The target is a DUF771 domain-containing protein from Lactococcus.

Target sequence: MEQQMLTAQVTLVIPEDKVLIDKVEYQELKKSHLVTIDSMQEFCSYAGWSPDTMTKILLKPSIRNSIDIERNEEGWAYYGLGQGNHWWFLAEQAMDFIKNDLKKYIGK

Starting nanobody, numbered sequentially along the chain: QVQLVESGGALVQPGGSLRLSCAASGFTVINSLMRWYRQAPGKEREWVAGMFSSPGWISYEDSVKGRFTISRDDARNTVYLQMNSLKPEDTAVYYCNVRLRRNYWGQGTQVTVSS

In silico complex, binder last:
């Protein structure tokens, strides 16, 4: 009696709220997505500026009133002044500031 | 779709306590900057308290420090504001807020502190 074999093509439906990506791609997306920048030192490392220079710029009243998360609903920076406090930043807005706005303050 | 729904506002006597709740959907509160604001009649909306789990930040407006406590329940995706030693000047509509790429707001819950 000859053994019978069946071959079939199967269609799998990916739910609308899901996507297929390989594991390596998923891991790289996780690594590249910063939520916060957790220090002045880290922030300055992305900008290429010294912490002293950056702090002087961010302390200008017009800038602080715009970006300080405790002064402006649209703020993205926590001013970690005083002992026991540290600066932190919402990463997306902070990187946008470095990319688009920081050059306005060179030599000022 | 981001949605915030406040509840728990009530009429209370001075010195009383009240806990507000903010049920969130469309994002997770554990990794989001969550804030409470309030607006009294004829005044601008003012910040009351905020929390962000990473970097582990919690902060309060000076007039509520020691009386109000912000907290969250990650399993319920809900943020709370525990209000103790309530004063007539705490009377306001209280709003829950999340700061993502933009601000999202709830509809507010009325807190009235009166004899």
């Amino acid at each position: 009696m000859e053994q019978q074999m069946l071959t079939a093509q199967v269609t799998l439906v990916i739910p609308e709220d899901k996507v297929l990506i390989d594991k390596v791609e998923y891991q790289e997306l996780k690594k590249s997505h910063l939520v916060t920048i957790d220090s002045m030192q880290e922030f300055c490392s992305y900008a290429g500026w010294s912490p002293d220079t950056m702090t002087k710029i961010l302390l200008k009243p017009s800038i602080r009133n715009s970006i300080d998360i405790e002064r402006n609903e649209e703020g993205w920076a926590y001013y970690g002044l005083g002992q026991g406090n540290h600066w932190w930043f919402l990463a997306e807005q902070a990187m946008d500031f470095i990319k688009n706005d920081l050059k306005k303050y060179i030599g000022k | 779709q981001v949605q915030l729904v406040e509840s728990g506002g009530a009429l209370v006597q001075p010195g009383g306590s009240l806990r507000l709740s903010c049920a969130a959907s469309g994002f997770t509160v554990i990794n989001s900057l969550m804030r409470w604001y309030r607006q009294a009649p004829g005044k601008e909306r003012e910040w009351v308290a905020g929390m962000f789990s990473s970097p582990g930040w919690i902060s309060y407006e000076d007039s509520v420090k020691g009386r109000f406590t912000i907290s969250r329940d990650d399993a319920r995706n809900t943020v709370y504001l525990q209000m103790n030693s309530l004063k007539p000047e705490d009377t306001a509509v209280y709003y829950c807020n999340v700061r993502l790429r933009r601000n999202y707001w709830g509809q507010g819950t009325q807190v009235t502190v009166s004899s």

All structures and binding changes described here were predicted by computation, not measured.

## Candidate 1: S59→D and L100→A

In the nanobody, S59 of CDR2 hydrogen-bonded to target E70, and the backbone of L100 in CDR3 to target Q93. The double mutant scored below the parent sequence and could not be placed reliably. Aspartate beside E70 probably brought like charges together, though the alanine may also have contributed.

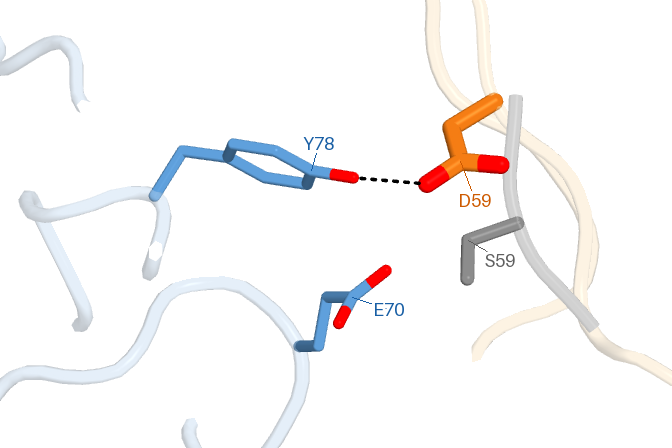
S59→D near target E70 and Y78, with the old side chain gray, the new one orange and target residues blue. Only one of the repeated predictions is pictured each time, with dashes for its possible hydrogen bonds; a bond that most other predictions lack is treated as absent in the text.

## Candidate 2: L33→T and S54→D

L33 in CDR1 lay against target I69 and L90, while S54 in CDR2 only grazed target T36. Predicted affinity was much lower, with no dependable binding geometry. Threonine may have covered the hydrophobic patch poorly, or aspartate may have suited this acidic surface badly.

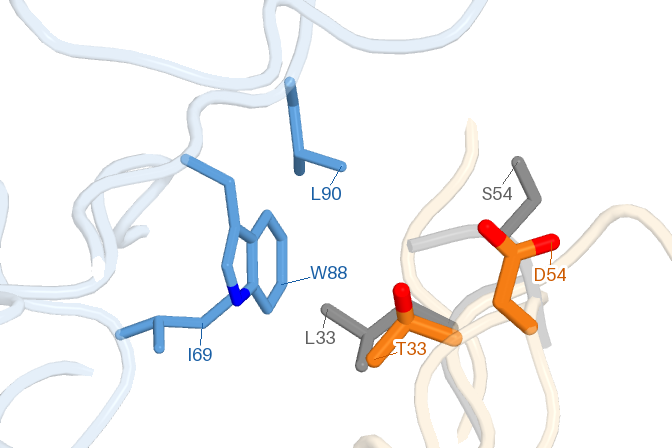
L33→T and S54→D overlaid on the parent pose, with target I69, W88 and L90.

## Candidate 3: N103→S

N103 in CDR3 hydrogen-bonded to target E74 and the backbone of E73. Serine left the modelled interaction essentially unchanged and was not adopted. It kept both bonds and added one from its own backbone to E74, while nanobody W57 reached target I69. A smaller polar residue could apparently do the same job.

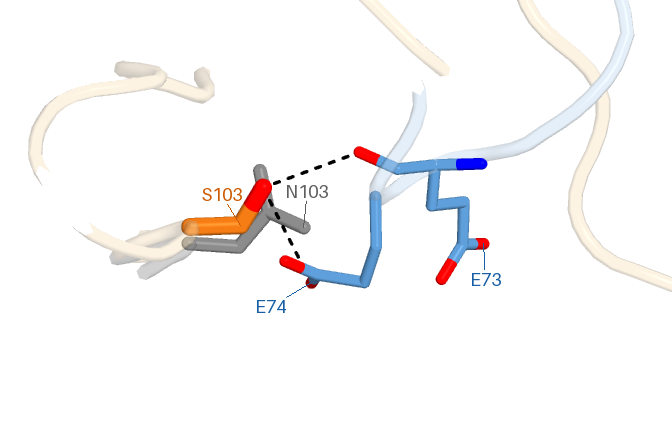
N103→S beside target E73 and E74.

## Candidate 4: R35→Y and S59→T

R35 in CDR1 donated a hydrogen bond to the backbone of target E73, and S59 bonded to target E70. Together the mutations were computed to be strongly unfavorable, and no convincing pose emerged. Either the aromatic ring or threonine's extra methyl could have crowded the interface.

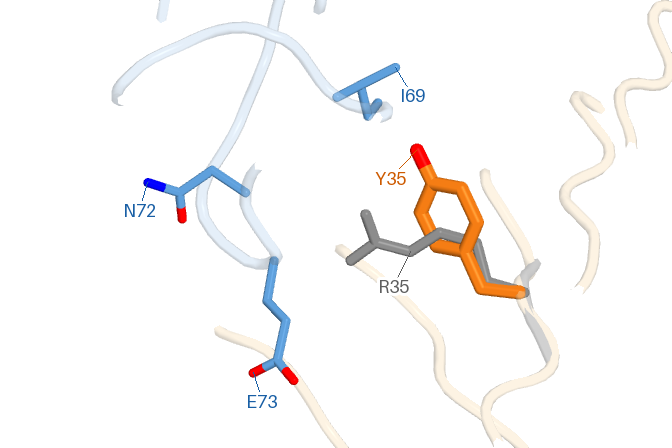
R35→Y overlaid on the parent pose, near target I69, N72 and E73.

## Candidate 5: P55→M and W57→N

Both CDR2 residues rested on target W88, and W57 also touched Y78. This pair was expected to hurt badly, and its placement was uncertain. Losing a broad indole against two aromatics seemed the likelier cause, but removing proline could also have loosened the loop.

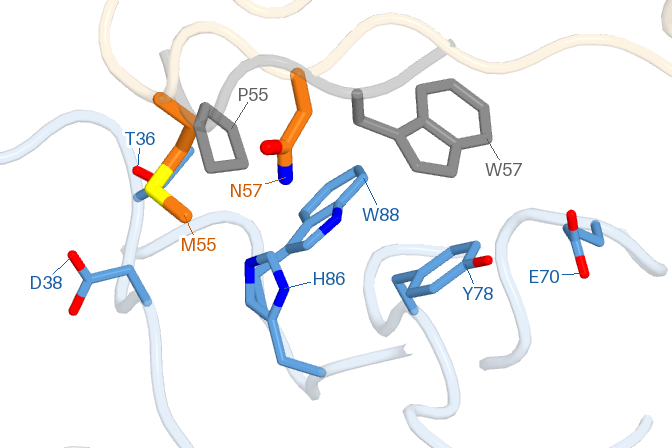
P55→M and W57→N with target T36, D38, Y78 and W88.

## Candidate 6: L33→Q and N103→T

These mutations replaced the leucine covering target I69 and L90 and the asparagine bonded to target E73 and E74. The candidate scored far below the parent sequence, without a trustworthy pose. A polar amide on a hydrophobic patch was a plausible liability, although threonine's share could not be separated.

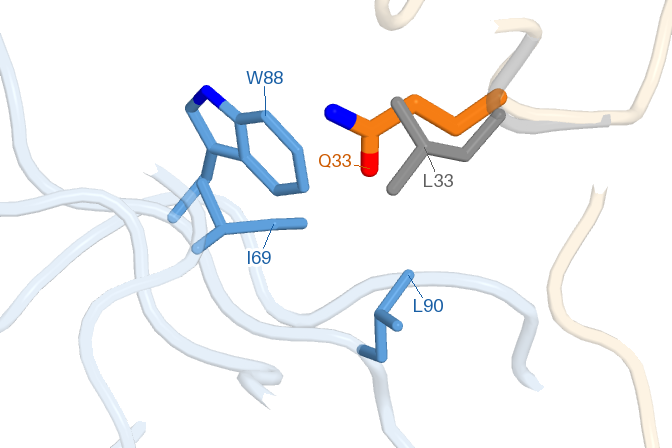
L33→Q overlaid on the parent pose, facing target I69, W88 and L90.

## Candidate 7: S59→L

Here the serine bonded to target E70 was changed alone. The modelled interaction got weaker, and the nanobody's position became uncertain. Leucine cannot replace the hydroxyl's hydrogen bond, which suggested that a small donor suited this site.

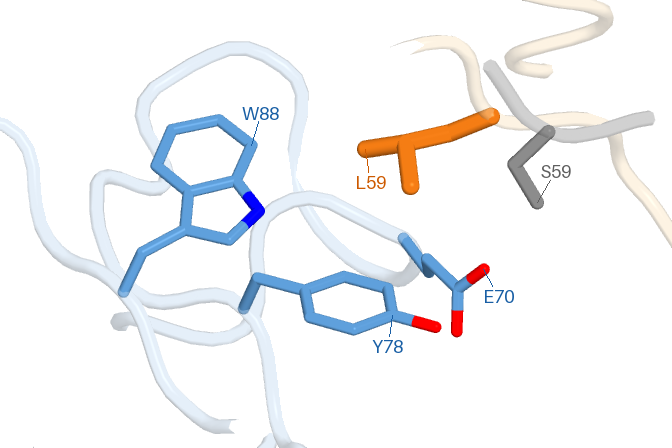
S59→L near target E70, Y78 and W88.

## Candidate 8: N31→D and N103→Y

N31 in CDR1 made only glancing contact with target V35, whereas N103 bonded to the target's E73–E74 loop. The result was a much lower predicted affinity and no reliable pose. Tyrosine may have been too large for that loop, and the added negative charge could have cost something too.

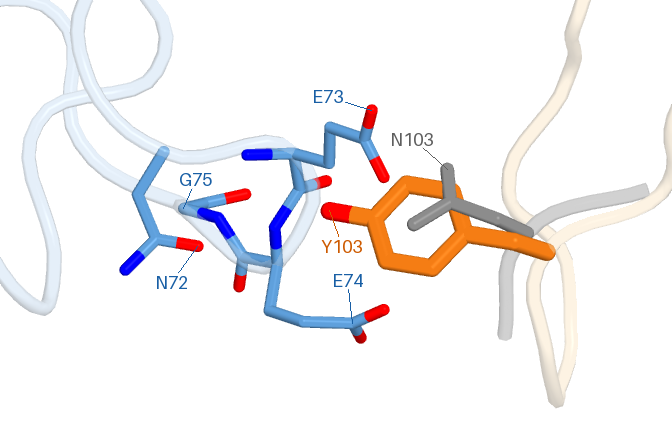
N103→Y overlaid on the parent pose, beside target N72, E73, E74 and G75.

## Candidate 9: F52→I and S54→Q

F52 in CDR2 spread across target V35, T36, W88 and L90, while S54 scarcely reached T36. The pair was computed to be favorable and became the parent sequence.

I52 kept only the W88 contact, but Q54 hydrogen-bonded to target D38 and, through its backbone, to T36. Nanobody P55 gained contact with those same two residues, and R99 with target L90. Trimming the ring may have let CDR2 settle while glutamine reached farther, though neither mutation was tested alone.

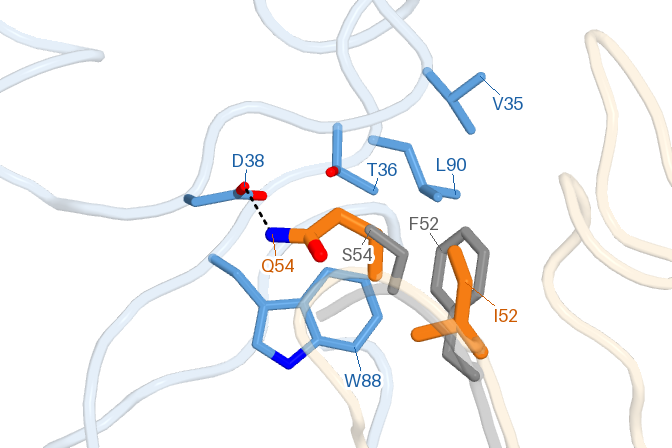
F52→I and S54→Q with target V35, T36, D38, W88 and L90.

## Candidate 10: R35→I

This mutation removed the arginine bonded to the backbone of target E73. Predicted affinity was higher, and the isoleucine was carried forward.

I35 itself made no persistent target contact. Nanobody W47 now packed against target I69 and E70, and R99 traded its E74 contacts for a bond to the N72 backbone, while P55 left T36. The benefit was probably indirect, with a compact side chain giving its neighbors room.

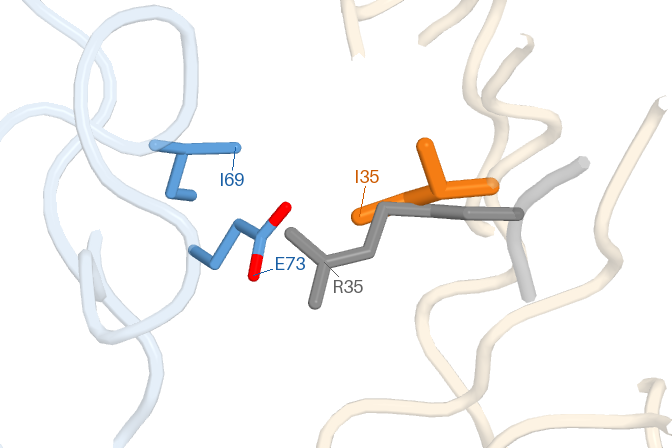
R35→I near target I69 and E73.

## Candidate 11: L33→V and R101→D

L33 by now touched target I69, W88 and L90, and R101 in CDR3 formed a salt bridge with target E92. The combination scored below the parent sequence.

V33 retained only W88, and D101 merely brushed E92 and Q93. Nanobody I35 and R99 picked up I69, and P55 reached target H86, but Q54 lost both hydrogen bonds. Poorer hydrophobic coverage, repulsion from E92, or both could have been responsible.

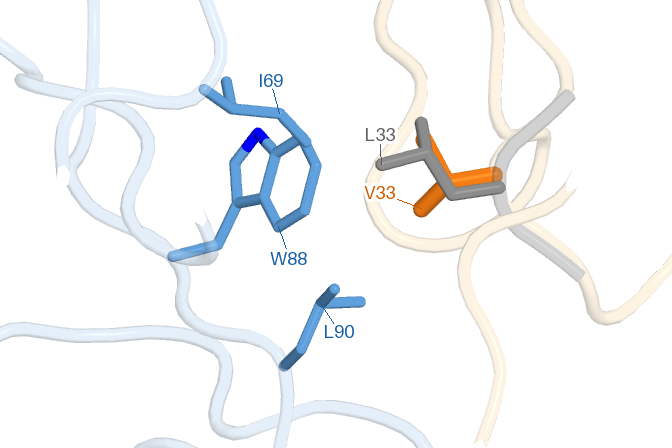
L33→V against target I69, W88 and L90.

## Candidate 12: R101→H

The arginine paired with target E92 was next mutated by itself. Predicted affinity hardly moved, and the parent sequence stayed. Histidine made only marginal contact with E92, so the salt bridge apparently contributed little.

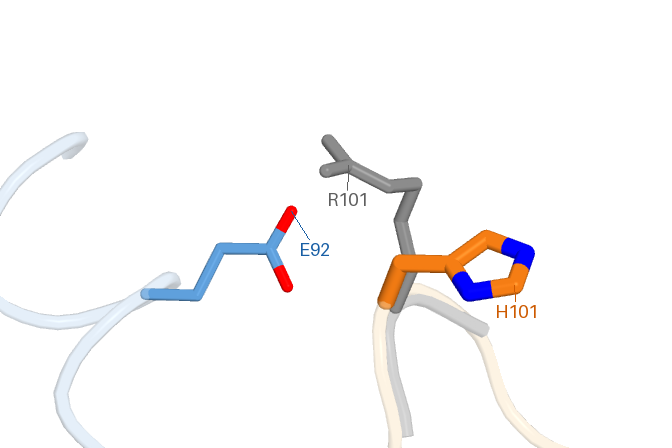
R101→H beside target E92.

## Candidate 13: Q54→S and P55→Q

Q54 bonded to target T36 and D38, and P55 lay against D38 and W88. Changing both was expected to hurt. S54 had no lasting contact, while Q55 took over hydrogen bonding to T36 and D38 and still touched W88. The contacts therefore did not readily explain the loss, though proline's rigidity may have mattered.

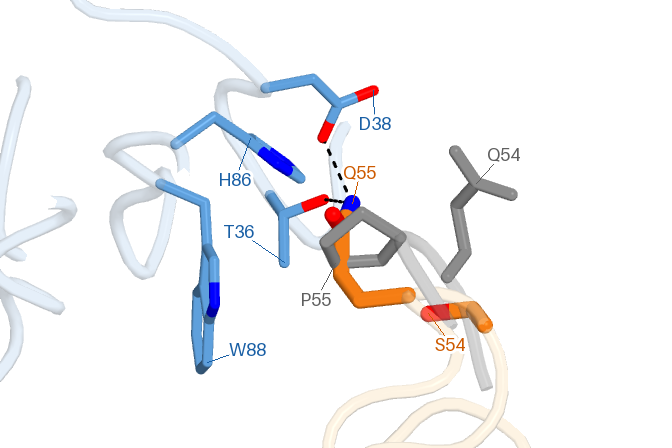
Q54→S and P55→Q with target T36, D38, H86 and W88.

## Candidate 14: I52→S

I52 sat against target W88. With serine there, the modelled interaction got much weaker and no pose was well supported. Phenylalanine and isoleucine had both been accommodated, so the position seemed to need hydrophobic bulk.

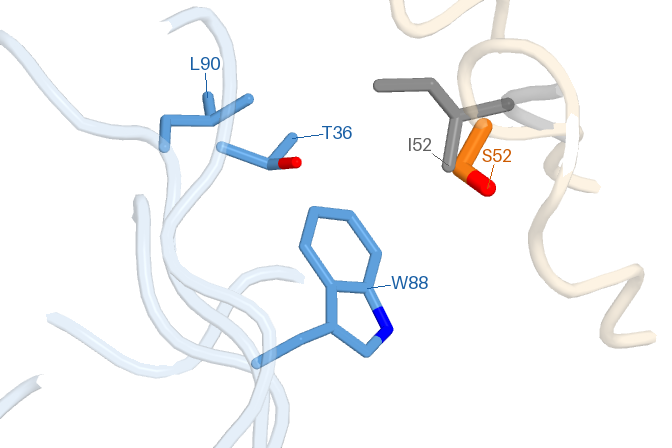
I52→S overlaid on the parent pose, with target T36, W88 and L90.

## Candidate 15: N103→D

The amide of N103 bonded to target E74 and the E73 backbone. Aspartate, despite its similar shape, was computed to be highly unfavorable and left the pose unresolved. The likely reason was that it replaced a donor with a negative charge beside two glutamates.

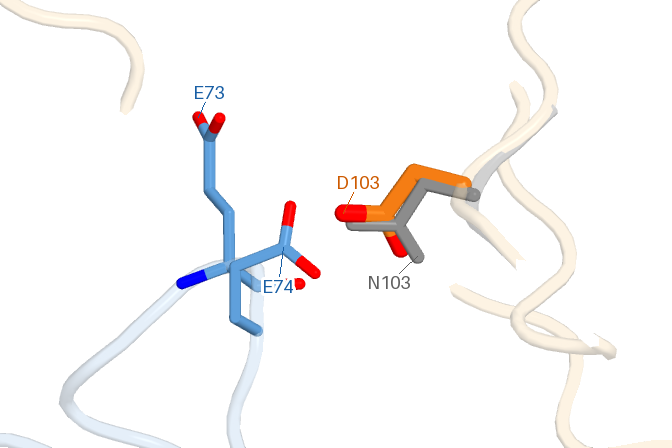
N103→D overlaid on the parent pose, next to target E73 and E74.

## Candidate 16: S59→K and R99→L

S59 bonded to target E70, while R99 in CDR3 bonded to the backbone of target N72, E73 and G75 and leaned on E73 and L90. Predicted affinity fell sharply, with no credible placement. Leucine could not supply arginine's hydrogen bonds, and lysine may have been too long at 59 despite its complementary charge.

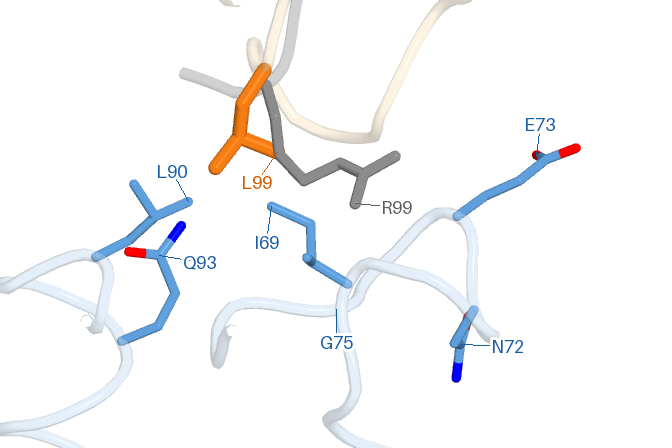
R99→L among target I69, N72, E73, G75, L90 and Q93.

## Candidate 17: N103→S

Serine again replaced the asparagine bonded to target E73 and E74, now with I35, I52 and Q54 present. This time it scored above the parent sequence and was kept.

S103 bonded to the E73 backbone and used its own backbone to reach E74. Nanobody R99 regained contact with E74, while P55 lost target D38. The smaller residue may have suited R99's rearranged position, which would explain why the same mutation had been neutral earlier.

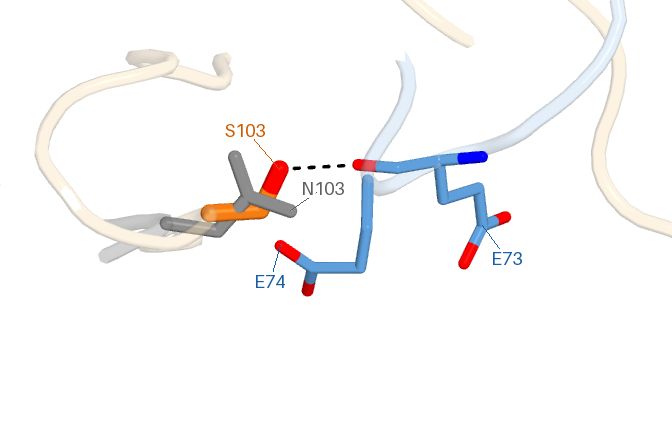
N103→S with target E73 and E74.

## Candidate 18: L33→T

The leucine spanning target I69, W88 and L90 was now changed alone. Threonine was expected to hurt severely, and the complex could not be modelled with confidence. As in the earlier valine and glutamine candidates, a shorter or more polar residue probably covered this patch poorly.

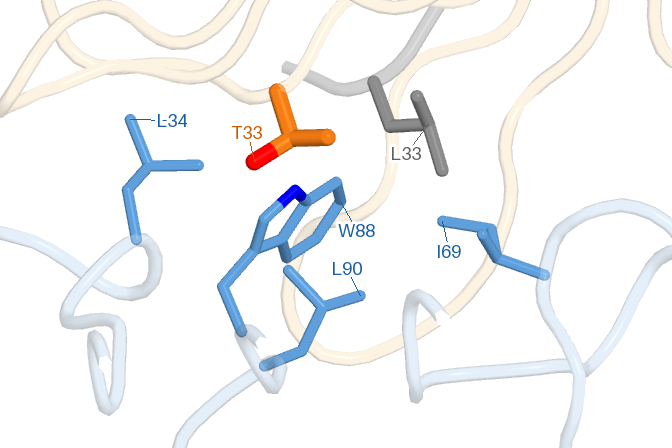
L33→T overlaid on the parent pose, near target I69, W88 and L90.

## Candidate 19: R99→K and L100→F

R99 bonded to the backbone of target N72, E73 and G75 and touched E73, E74 and L90, while L100's backbone bonded to target Q93. The candidate scored far below the parent sequence.

K99 kept only the E73 bond and L90 contact, and F100 barely met Q93. Nanobody P55 regained target D38, but S103 lost both bonds and W47 lost target I69. Lysine's single amine probably could not reproduce the guanidinium's network, though phenylalanine may also have displaced CDR3.

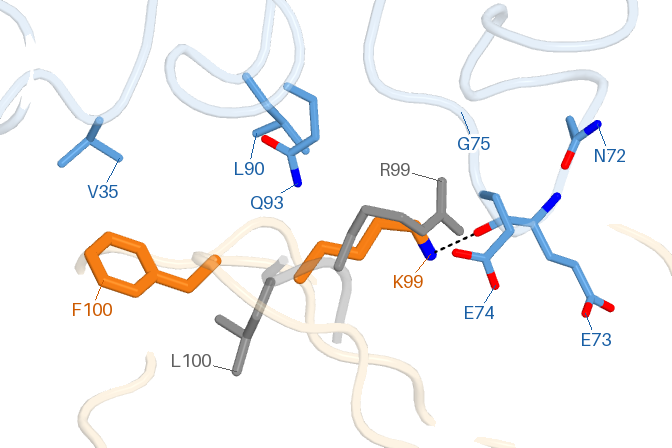
R99→K and L100→F with target N72, E73, E74, G75, L90 and Q93.

## What the predictions favor

The best design was candidate 17, carrying R35→I, F52→I, S54→Q and N103→S. Its predicted affinity was far higher than the starting nanobody's, and its modelled interface was moderately confident.

Final sequence: QVQLVESGGALVQPGGSLRLSCAASGFTVINSLMIWYRQAPGKEREWVAGMISQPGWISYEDSVKGRFTISRDDARNTVYLQMNSLKPEDTAVYYCNVRLRRSYWGQGTQVTVSS

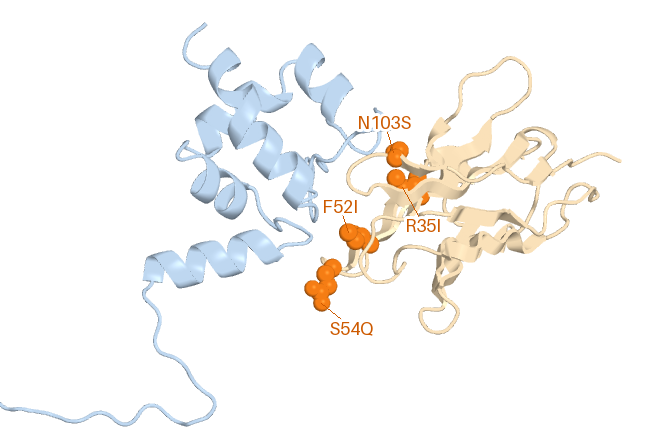
The final complex, with the target pale blue, the nanobody pale orange and the mutated side chains as orange spheres.

On the target's hydrophobic surface of I69, Y78, W88 and L90, the predictions favored leucine at nanobody position 33 and a substantial nonpolar residue at 52, alongside P55 and W57, which were only changed together. Isoleucine beat arginine at 35 without a steady contact of its own. Q54 arrived with I52, but its hydrogen bonds were absent from the final model.

The target's acidic loop, from E70 to G75, favored well-placed donors: arginine at nanobody position 99 for the backbone, and small neutral residues, preferably serine, at 59 and 103. Framework Y37, R45 and W105 met target E73, and W47 met I69 and E70, but none was varied. R101's salt bridges to target E92 and D96 looked less important, given that histidine had been tolerated.

The predictions argued against small polar residues at 33 or 52, negative charge at 103, a hydrophobic replacement at 59 and, less directly, giving up the arginine at 99.